A helical tryptophan sits at the centre of this site on the target, a PAS domain-containing protein from Dietzia timorensis. The binder is a nanobody, numbered sequentially along its chain rather than by an antibody scheme. All structures are predicted, and every outcome comes from comparing modelled interfaces, not from measurement.

Target sequence: MPMVVFNHQGVIIDVNDAFADVLGRLRGDLLGIPGRDLGFVNVESKLDDALLWLFAGVTESLSVCCQLTSGEGLPVWTEMHMSVSIGRDHSEVLAIVQDRTDEMWDSGSSRDFGS

Starting nanobody: QVQLVESGGGLVQAGGSLRLSCAASGNLSGKIAVGWYRQTPGSQRELVATIFRDNGNFAGNTNYVDSVKGRFTISGDNAKNTVYLQMSSLKPEDTAVYYCNLQRLDDRTRTLYSYWGQGTQVTVSS

Predicted structure:
Amino acid sequence: MPMVVFNHQGVIIDVNDAFADVLGRLRGDLLGIPGRDLGFVNVESKLDDALLWLFAGVTESLSVCCQLTSGEGLPVWTEMHMSVSIGRDHSEVLAIVQDRTDEMWDSGSSRDFGS
Amino acid sequence: QVQLVESGGGLVQAGGSLRLSCAASGNLSGKIAVGWYRQTPGSQRELVATIFRDNGNFAGNTNYVDSVKGRFTISGDNAKNTVYLQMSSLKPEDTAVYYCNLQRLDDRTRTLYSYWGQGTQVTVSS
């Protein structure tokens, strides 16, 4: 199950192998970067918006559809199920990531990731 | 569903002030966040400030990017469904197209929806 963890600043502080495999990127290249840097070029990323809501404490969980960038520079269509997780020192956000690329490609239609 | 009308941009000398307005209409139910973003050519949009509407009032949390803290103030008028960005002590690096963004969280589905204005140009001359 692909998973990624963000800190209060929206920086990736943990990923599992399944998430790294979804993106075709090395775990070490993902750690320490802002989540917004995962967004695909010329596509509006909603990841920063989701993190803003969760860390503001307005909601404990939400879902967004985000188009991410693979290690080969290709779009990866994801649905992120995000929740606030209380770590030892600080609130963190856990995202469970579903790769929807085959569904988007096979159907010829896209879910509305923007509206 | 939601329409945003921005106004208040223009040309101003460094050290000057402007007030941007974002009037919202349509389905404004649920939890709302309104933000101002800015963009220069060749760069990605940058979040400038946000304000949350908590229980129907723009009295929720505000957030600012560090480069505008102490100079910009975001506020809302619930009666007019309008959010303002008061910009003071403007610098040439504040020159950008400013976009209003409204985000609405559906409490049932927990889906976050996002709507954008067309943008308004702010130009700060030295």

That tryptophan, target Trp53, is initially surrounded by binder Lys31 and Ala33 (CDR1), Phe52 (CDR2), and Gln103, Leu105 and Leu112 (CDR3). Each round mutates the reference, meaning the best design so far, and is judged against it.

## Round 1: Ala33Phe and Leu112Asn

Together, Ala33Phe and Leu112Asn are predicted to be severely damaging. In the reference, both positions touch target Trp53, and Leu112 also meets target Asp49, Ala50 and Val64. The mutant cannot be placed reliably. Crowding at 33 or lost hydrophobic contact at 112 could be responsible.

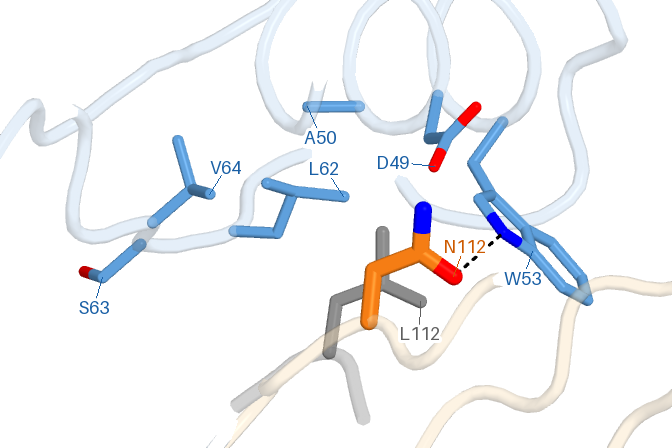
Leu112Asn, with the old side chain in gray, the new in orange, and target residues including Asp49, Trp53 and Val64 in blue. Here and below, any dashes link polar atoms that lie close in one sampled model; the text goes by what most predictions agree on, which may be fewer bonds.

## Round 2: Phe52Trp

Predicted affinity increases with Phe52Trp in CDR2. Both rings lie against target Trp53 and Val58, so the larger indole probably covers the same hydrophobic patch more fully. This design becomes the reference.

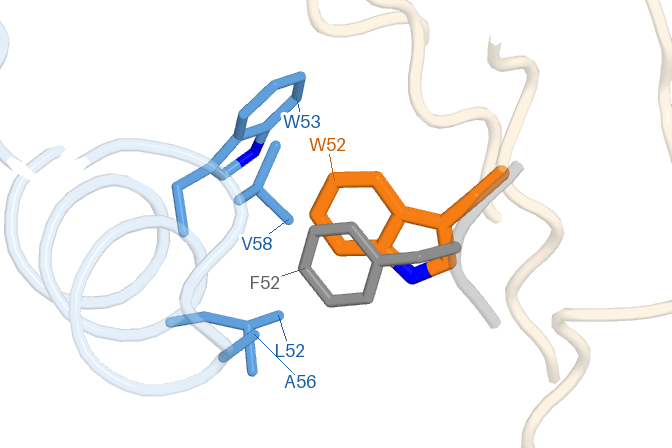
Phe52Trp beside target Leu52, Trp53, Ala56 and Val58.

## Round 3: Gln103Asn

Gln103Asn in CDR3 is expected to reduce affinity sharply. The glutamine rests against target Asp49 and Trp53 and hydrogen-bonds to both, whereas the mutant has no dependable binding mode. Asparagine has the same amide on a shorter chain, which may leave it out of reach.

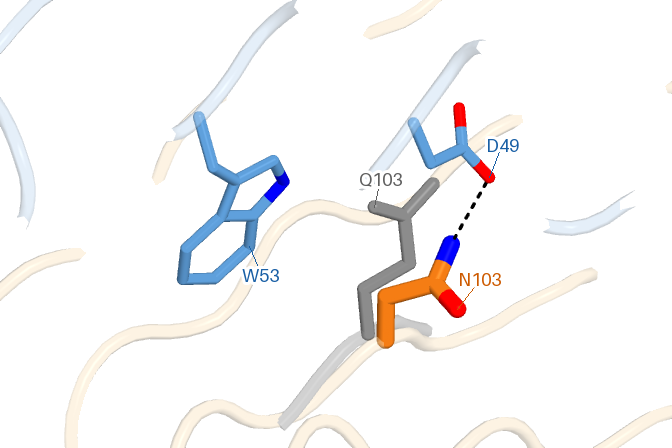
Gln103Asn with target Asp49 and Trp53.

## Round 4: Thr50Ile and Arg110Asn

Combining Thr50Ile in CDR2 with Arg110Asn in CDR3 is predicted to be advantageous. Binder Thr50 has no consistent partner, while isoleucine reaches the nonpolar side chain of target Leu52. Position 110 trades a hydrogen bond to target Thr59 for bonds to the side chain and backbone of Ser61, keeping its backbone pairing with Ser63.

Elsewhere, binder Tyr37 gains a hydrogen bond to target Asp49, and binder Trp52 now touches target Leu52. Either mutation could supply the benefit, and both enter the reference.

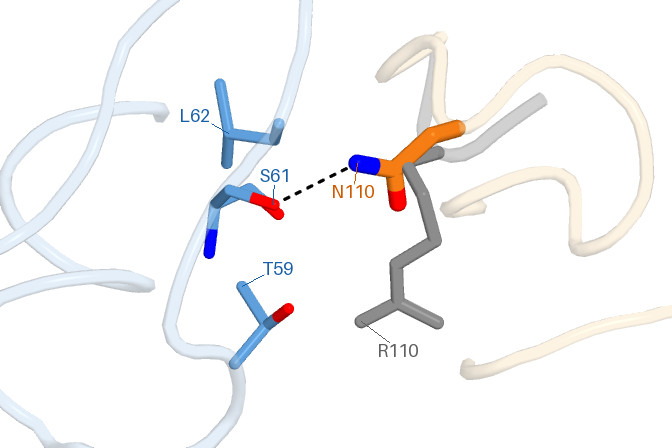
Arg110Asn near target Thr59, Ser61 and Leu62.

## Round 5: Thr111Gln

Thr111Gln in CDR3 is predicted to be tolerated, with essentially no change. Threonine only grazes target Ser63, and the longer glutamine lies against it more closely. That contact seems to add little, and the reference keeps Thr111.

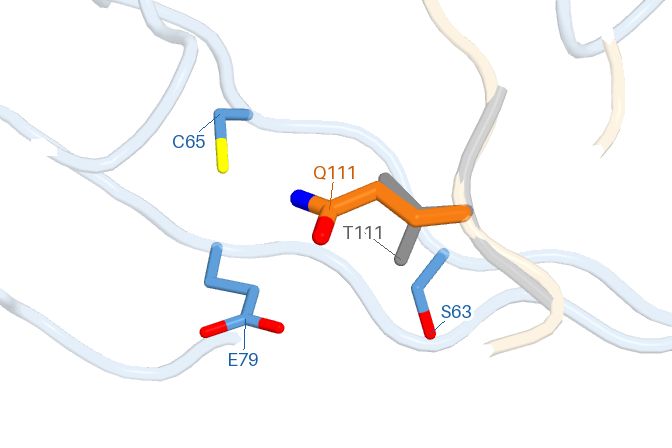
Thr111Gln with target Ser63, Cys65 and Glu79.

## Round 6: Ala33Asp

With Ala33Asp in CDR1, predicted affinity decreases steeply. The alanine methyl sits against target Trp53, and no convincing complex emerges with aspartate. Burying a charge beside the indole is probably costly, and the space may suit only a small residue, which would also fit round 1.

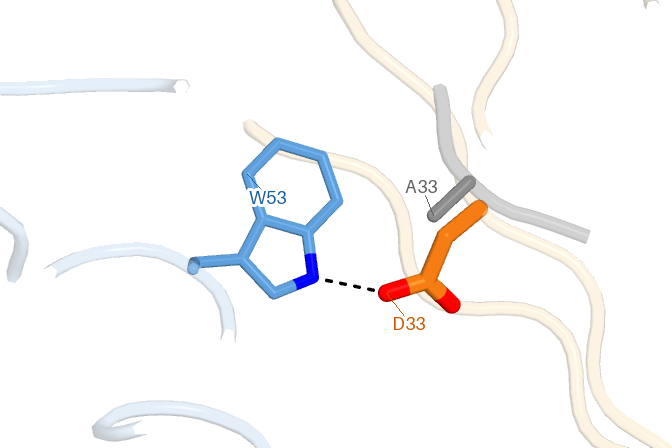
Ala33Asp next to target Trp53.

## Round 7: Asn101Arg

Asn101Arg in CDR3 is expected to reduce affinity. Asparagine hardly reaches target Asp49, whereas arginine forms salt bridges with both Glu44 and Asp49. However, binder Tyr37 and Trp116 lose their hydrogen bonds to those acids, and binder Leu112 leaves target Ala50. The new charge pairs may not repay the contacts they displace.

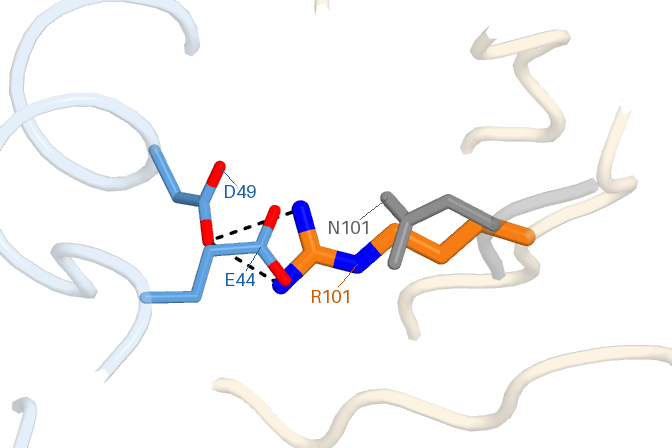
Asn101Arg with target Glu44 and Asp49.

## Round 8: Lys31Arg and Leu105Glu

Pairing Lys31Arg in CDR1 with Leu105Glu in CDR3 is predicted to be highly damaging. Both positions still touch target Trp53. Arg31 adds a hydrogen bond to target Thr59, while position 105 exchanges contact with Thr59 for target Leu62.

The nanobody shifts, gaining contacts with target Ala56, Gly57 and Ser63, but binder Trp52 leaves target Leu52 and Trp53, and binder Tyr37 loses its bond to target Asp49. A carboxylate beside the central indole is a plausible cause, though neither mutation is tested alone.

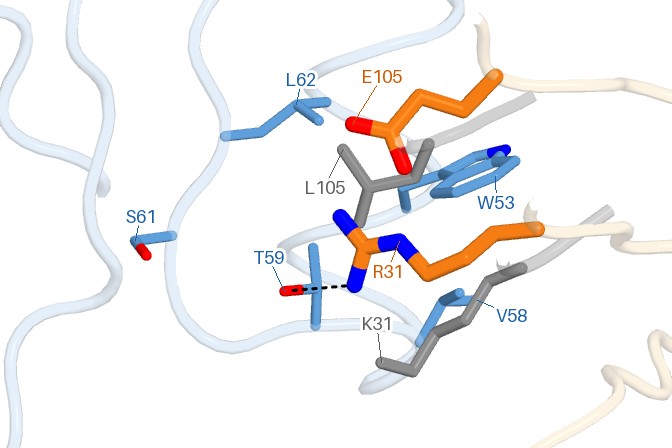
Lys31Arg and Leu105Glu around target Trp53, Thr59 and Leu62.

## Round 9: Trp52Tyr

Predicted affinity decreases with Trp52Tyr in CDR2. Tyrosine retains contact with target Trp53, Ala56 and Val58 but loses target Leu52. As in round 2, the broader indole appears to fit this patch better than a single ring.

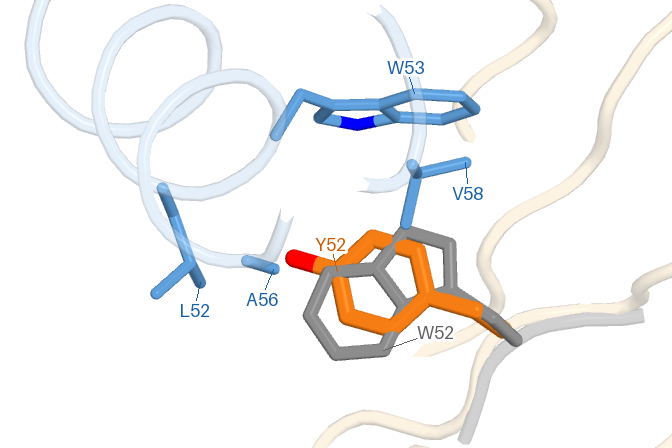
Trp52Tyr against target Leu52, Trp53, Ala56 and Val58.

## Round 10: Leu105His

Leu105His in CDR3 is expected to reduce affinity greatly. Histidine stays against target Trp53 but loses Thr59, while binder Lys31 gains a hydrogen bond to the target Val58 backbone and binder Asn110 meets target Leu62. These modest changes do not explain so large a drop. Together with round 8, the result suggests a preference for a nonpolar side chain here.

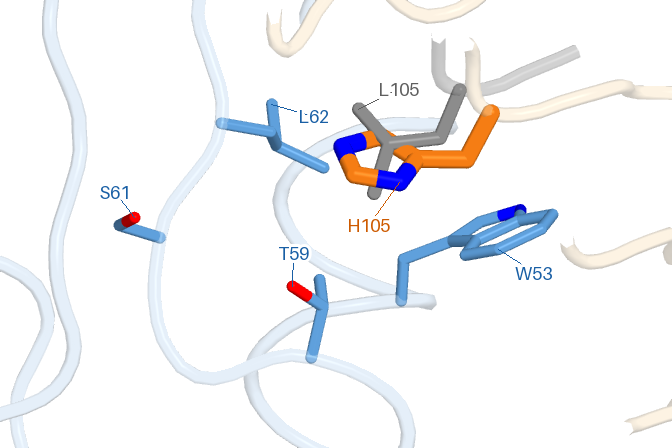
Leu105His with target Trp53, Thr59, Ser61 and Leu62.

## Round 11: Gln103Arg and Leu112Met

When CDR3 carries Gln103Arg and Leu112Met, predicted affinity decreases substantially. Both original residues contact target Asp49 and Trp53, and the mutant's placement is too uncertain to interpret. Arginine may be too long to replace the glutamine despite the nearby acid, but methionine could also contribute.

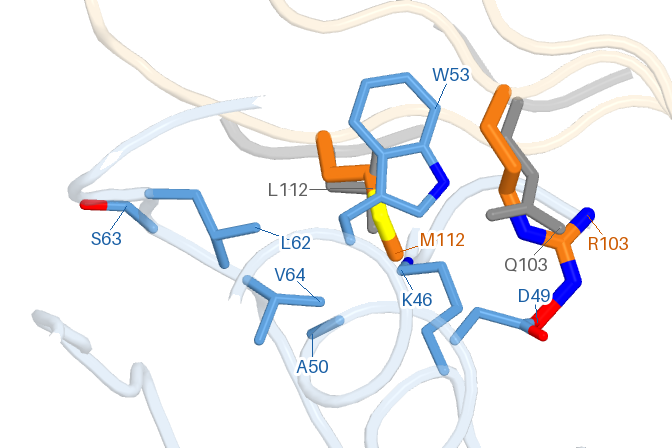
Gln103Arg and Leu112Met among target residues including Asp49, Ala50, Trp53 and Ser63.

## Round 12: Trp52Arg and Asp54Ser

The CDR2 mutations Trp52Arg and Asp54Ser are together predicted to be very damaging. Binder Trp52 covers target Leu52, Trp53, Ala56 and Val58, while binder Asp54 has no stable contact. No reliable complex is obtained. Replacing the indole with a charged group is the likelier cause, although the two effects cannot be separated.

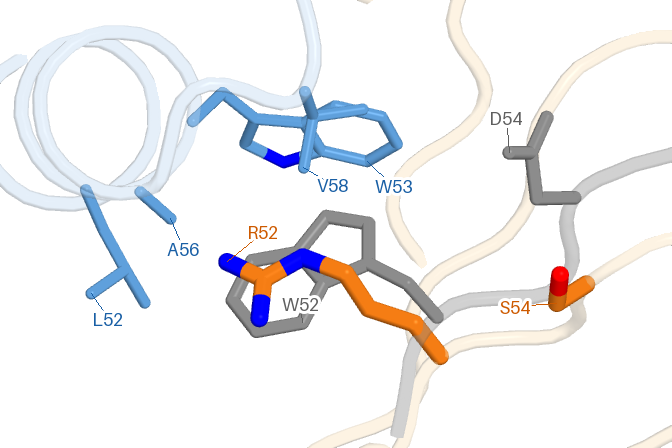
Trp52Arg and Asp54Ser near target Leu52, Trp53, Ala56 and Val58.

## Round 13: Leu112Phe

Leu112Phe in CDR3 is expected to enhance affinity. Phenylalanine keeps the contacts with target Asp49, Ala50 and Trp53 and the backbone bond to Ser63, and extends to Lys46, Leu62 and Val64. The ring seems to fill the space between helix and strand better, outweighing the loss of binder Trp116's contacts with target Glu44. Phe112 joins the reference.

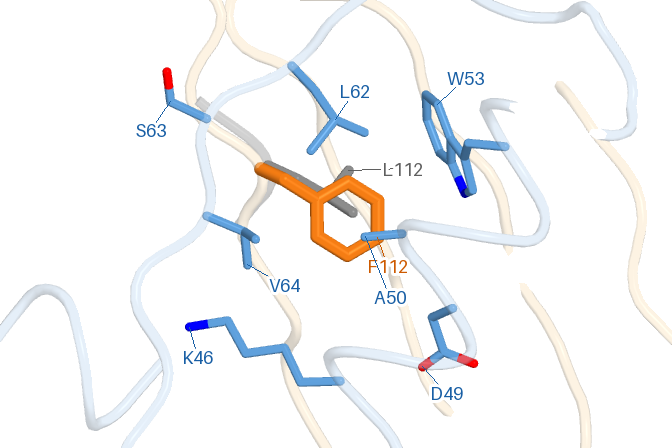
Leu112Phe amid target residues including Lys46, Trp53, Leu62 and Val64.

## Round 14: Gln103Tyr

Gln103Tyr in CDR3 is predicted to be strongly damaging. Tyrosine still touches target Asp49 and Trp53 but hydrogen-bonds only to Asp49. The nanobody moves, separating binder Lys31 from target Trp53 and binder Ile50 from target Leu52. The rigid ring probably cannot fit without displacing its neighbours.

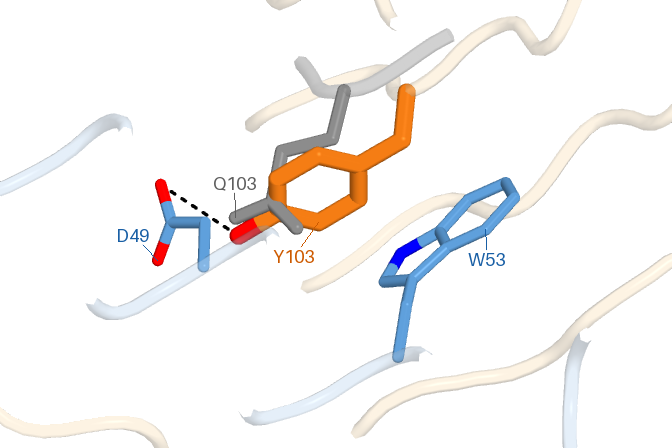
Gln103Tyr beside target Asp49 and Trp53.

## Round 15: Phe112Arg

Predicted affinity decreases sharply with Phe112Arg in CDR3. Phenylalanine spans a largely nonpolar surface that includes target Ala50, Trp53, Leu62 and Val64, and the mutant finds no credible binding position. A charged side chain is presumably hard to bury there, so the reference stands.

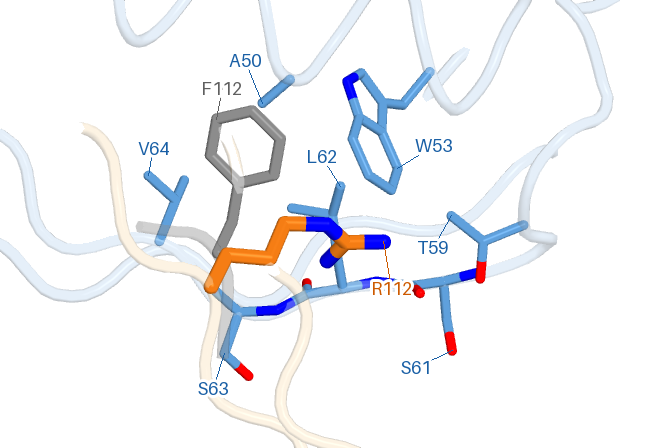
Phe112Arg overlaid on the earlier design's pose, with target residues including Ala50, Trp53, Leu62 and Val64.

## The resulting design

The best design is the round 13 reference, carrying Thr50Ile, Phe52Trp, Arg110Asn and Leu112Phe. Its predicted affinity is far above that of the start, and its interface is modelled with confidence.

Final nanobody: QVQLVESGGGLVQAGGSLRLSCAASGNLSGKIAVGWYRQTPGSQRELVAIIWRDNGNFAGNTNYVDSVKGRFTISGDNAKNTVYLQMSSLKPEDTAVYYCNLQRLDDRTNTFYSYWGQGTQVTVSS

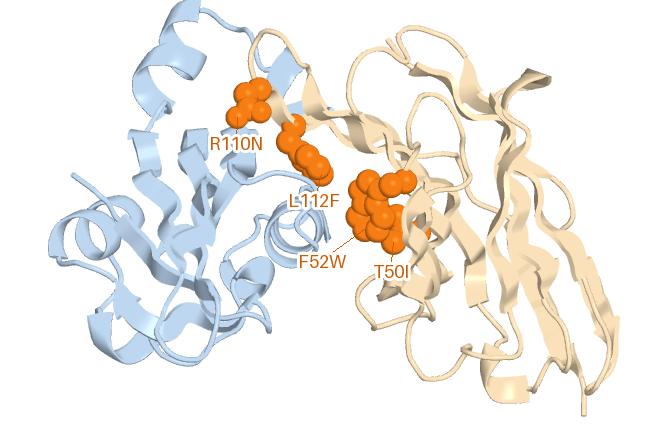
The whole final complex, with the target in pale blue, the binder in pale orange, and side chains that differ from the start as orange spheres.

## What the target wants

The predictions favor a close, mostly nonpolar enclosure of target Trp53: tryptophan at binder position 52, phenylalanine at 112, leucine at 105 and a small alanine at 33. At 103 they favor glutamine, which hydrogen-bonds to both target Asp49 and Trp53. At the edges, binder Ile50 against target Leu52 and binder Asn110 along the target strand are favored as a pair, while position 111 accepts threonine or glutamine.

The models argue against putting charged or more polar residues at binder positions 33, 52, 105 and 112, against shortening or enlarging Gln103, and against adding salt bridges from position 101 at the expense of existing hydrogen bonds.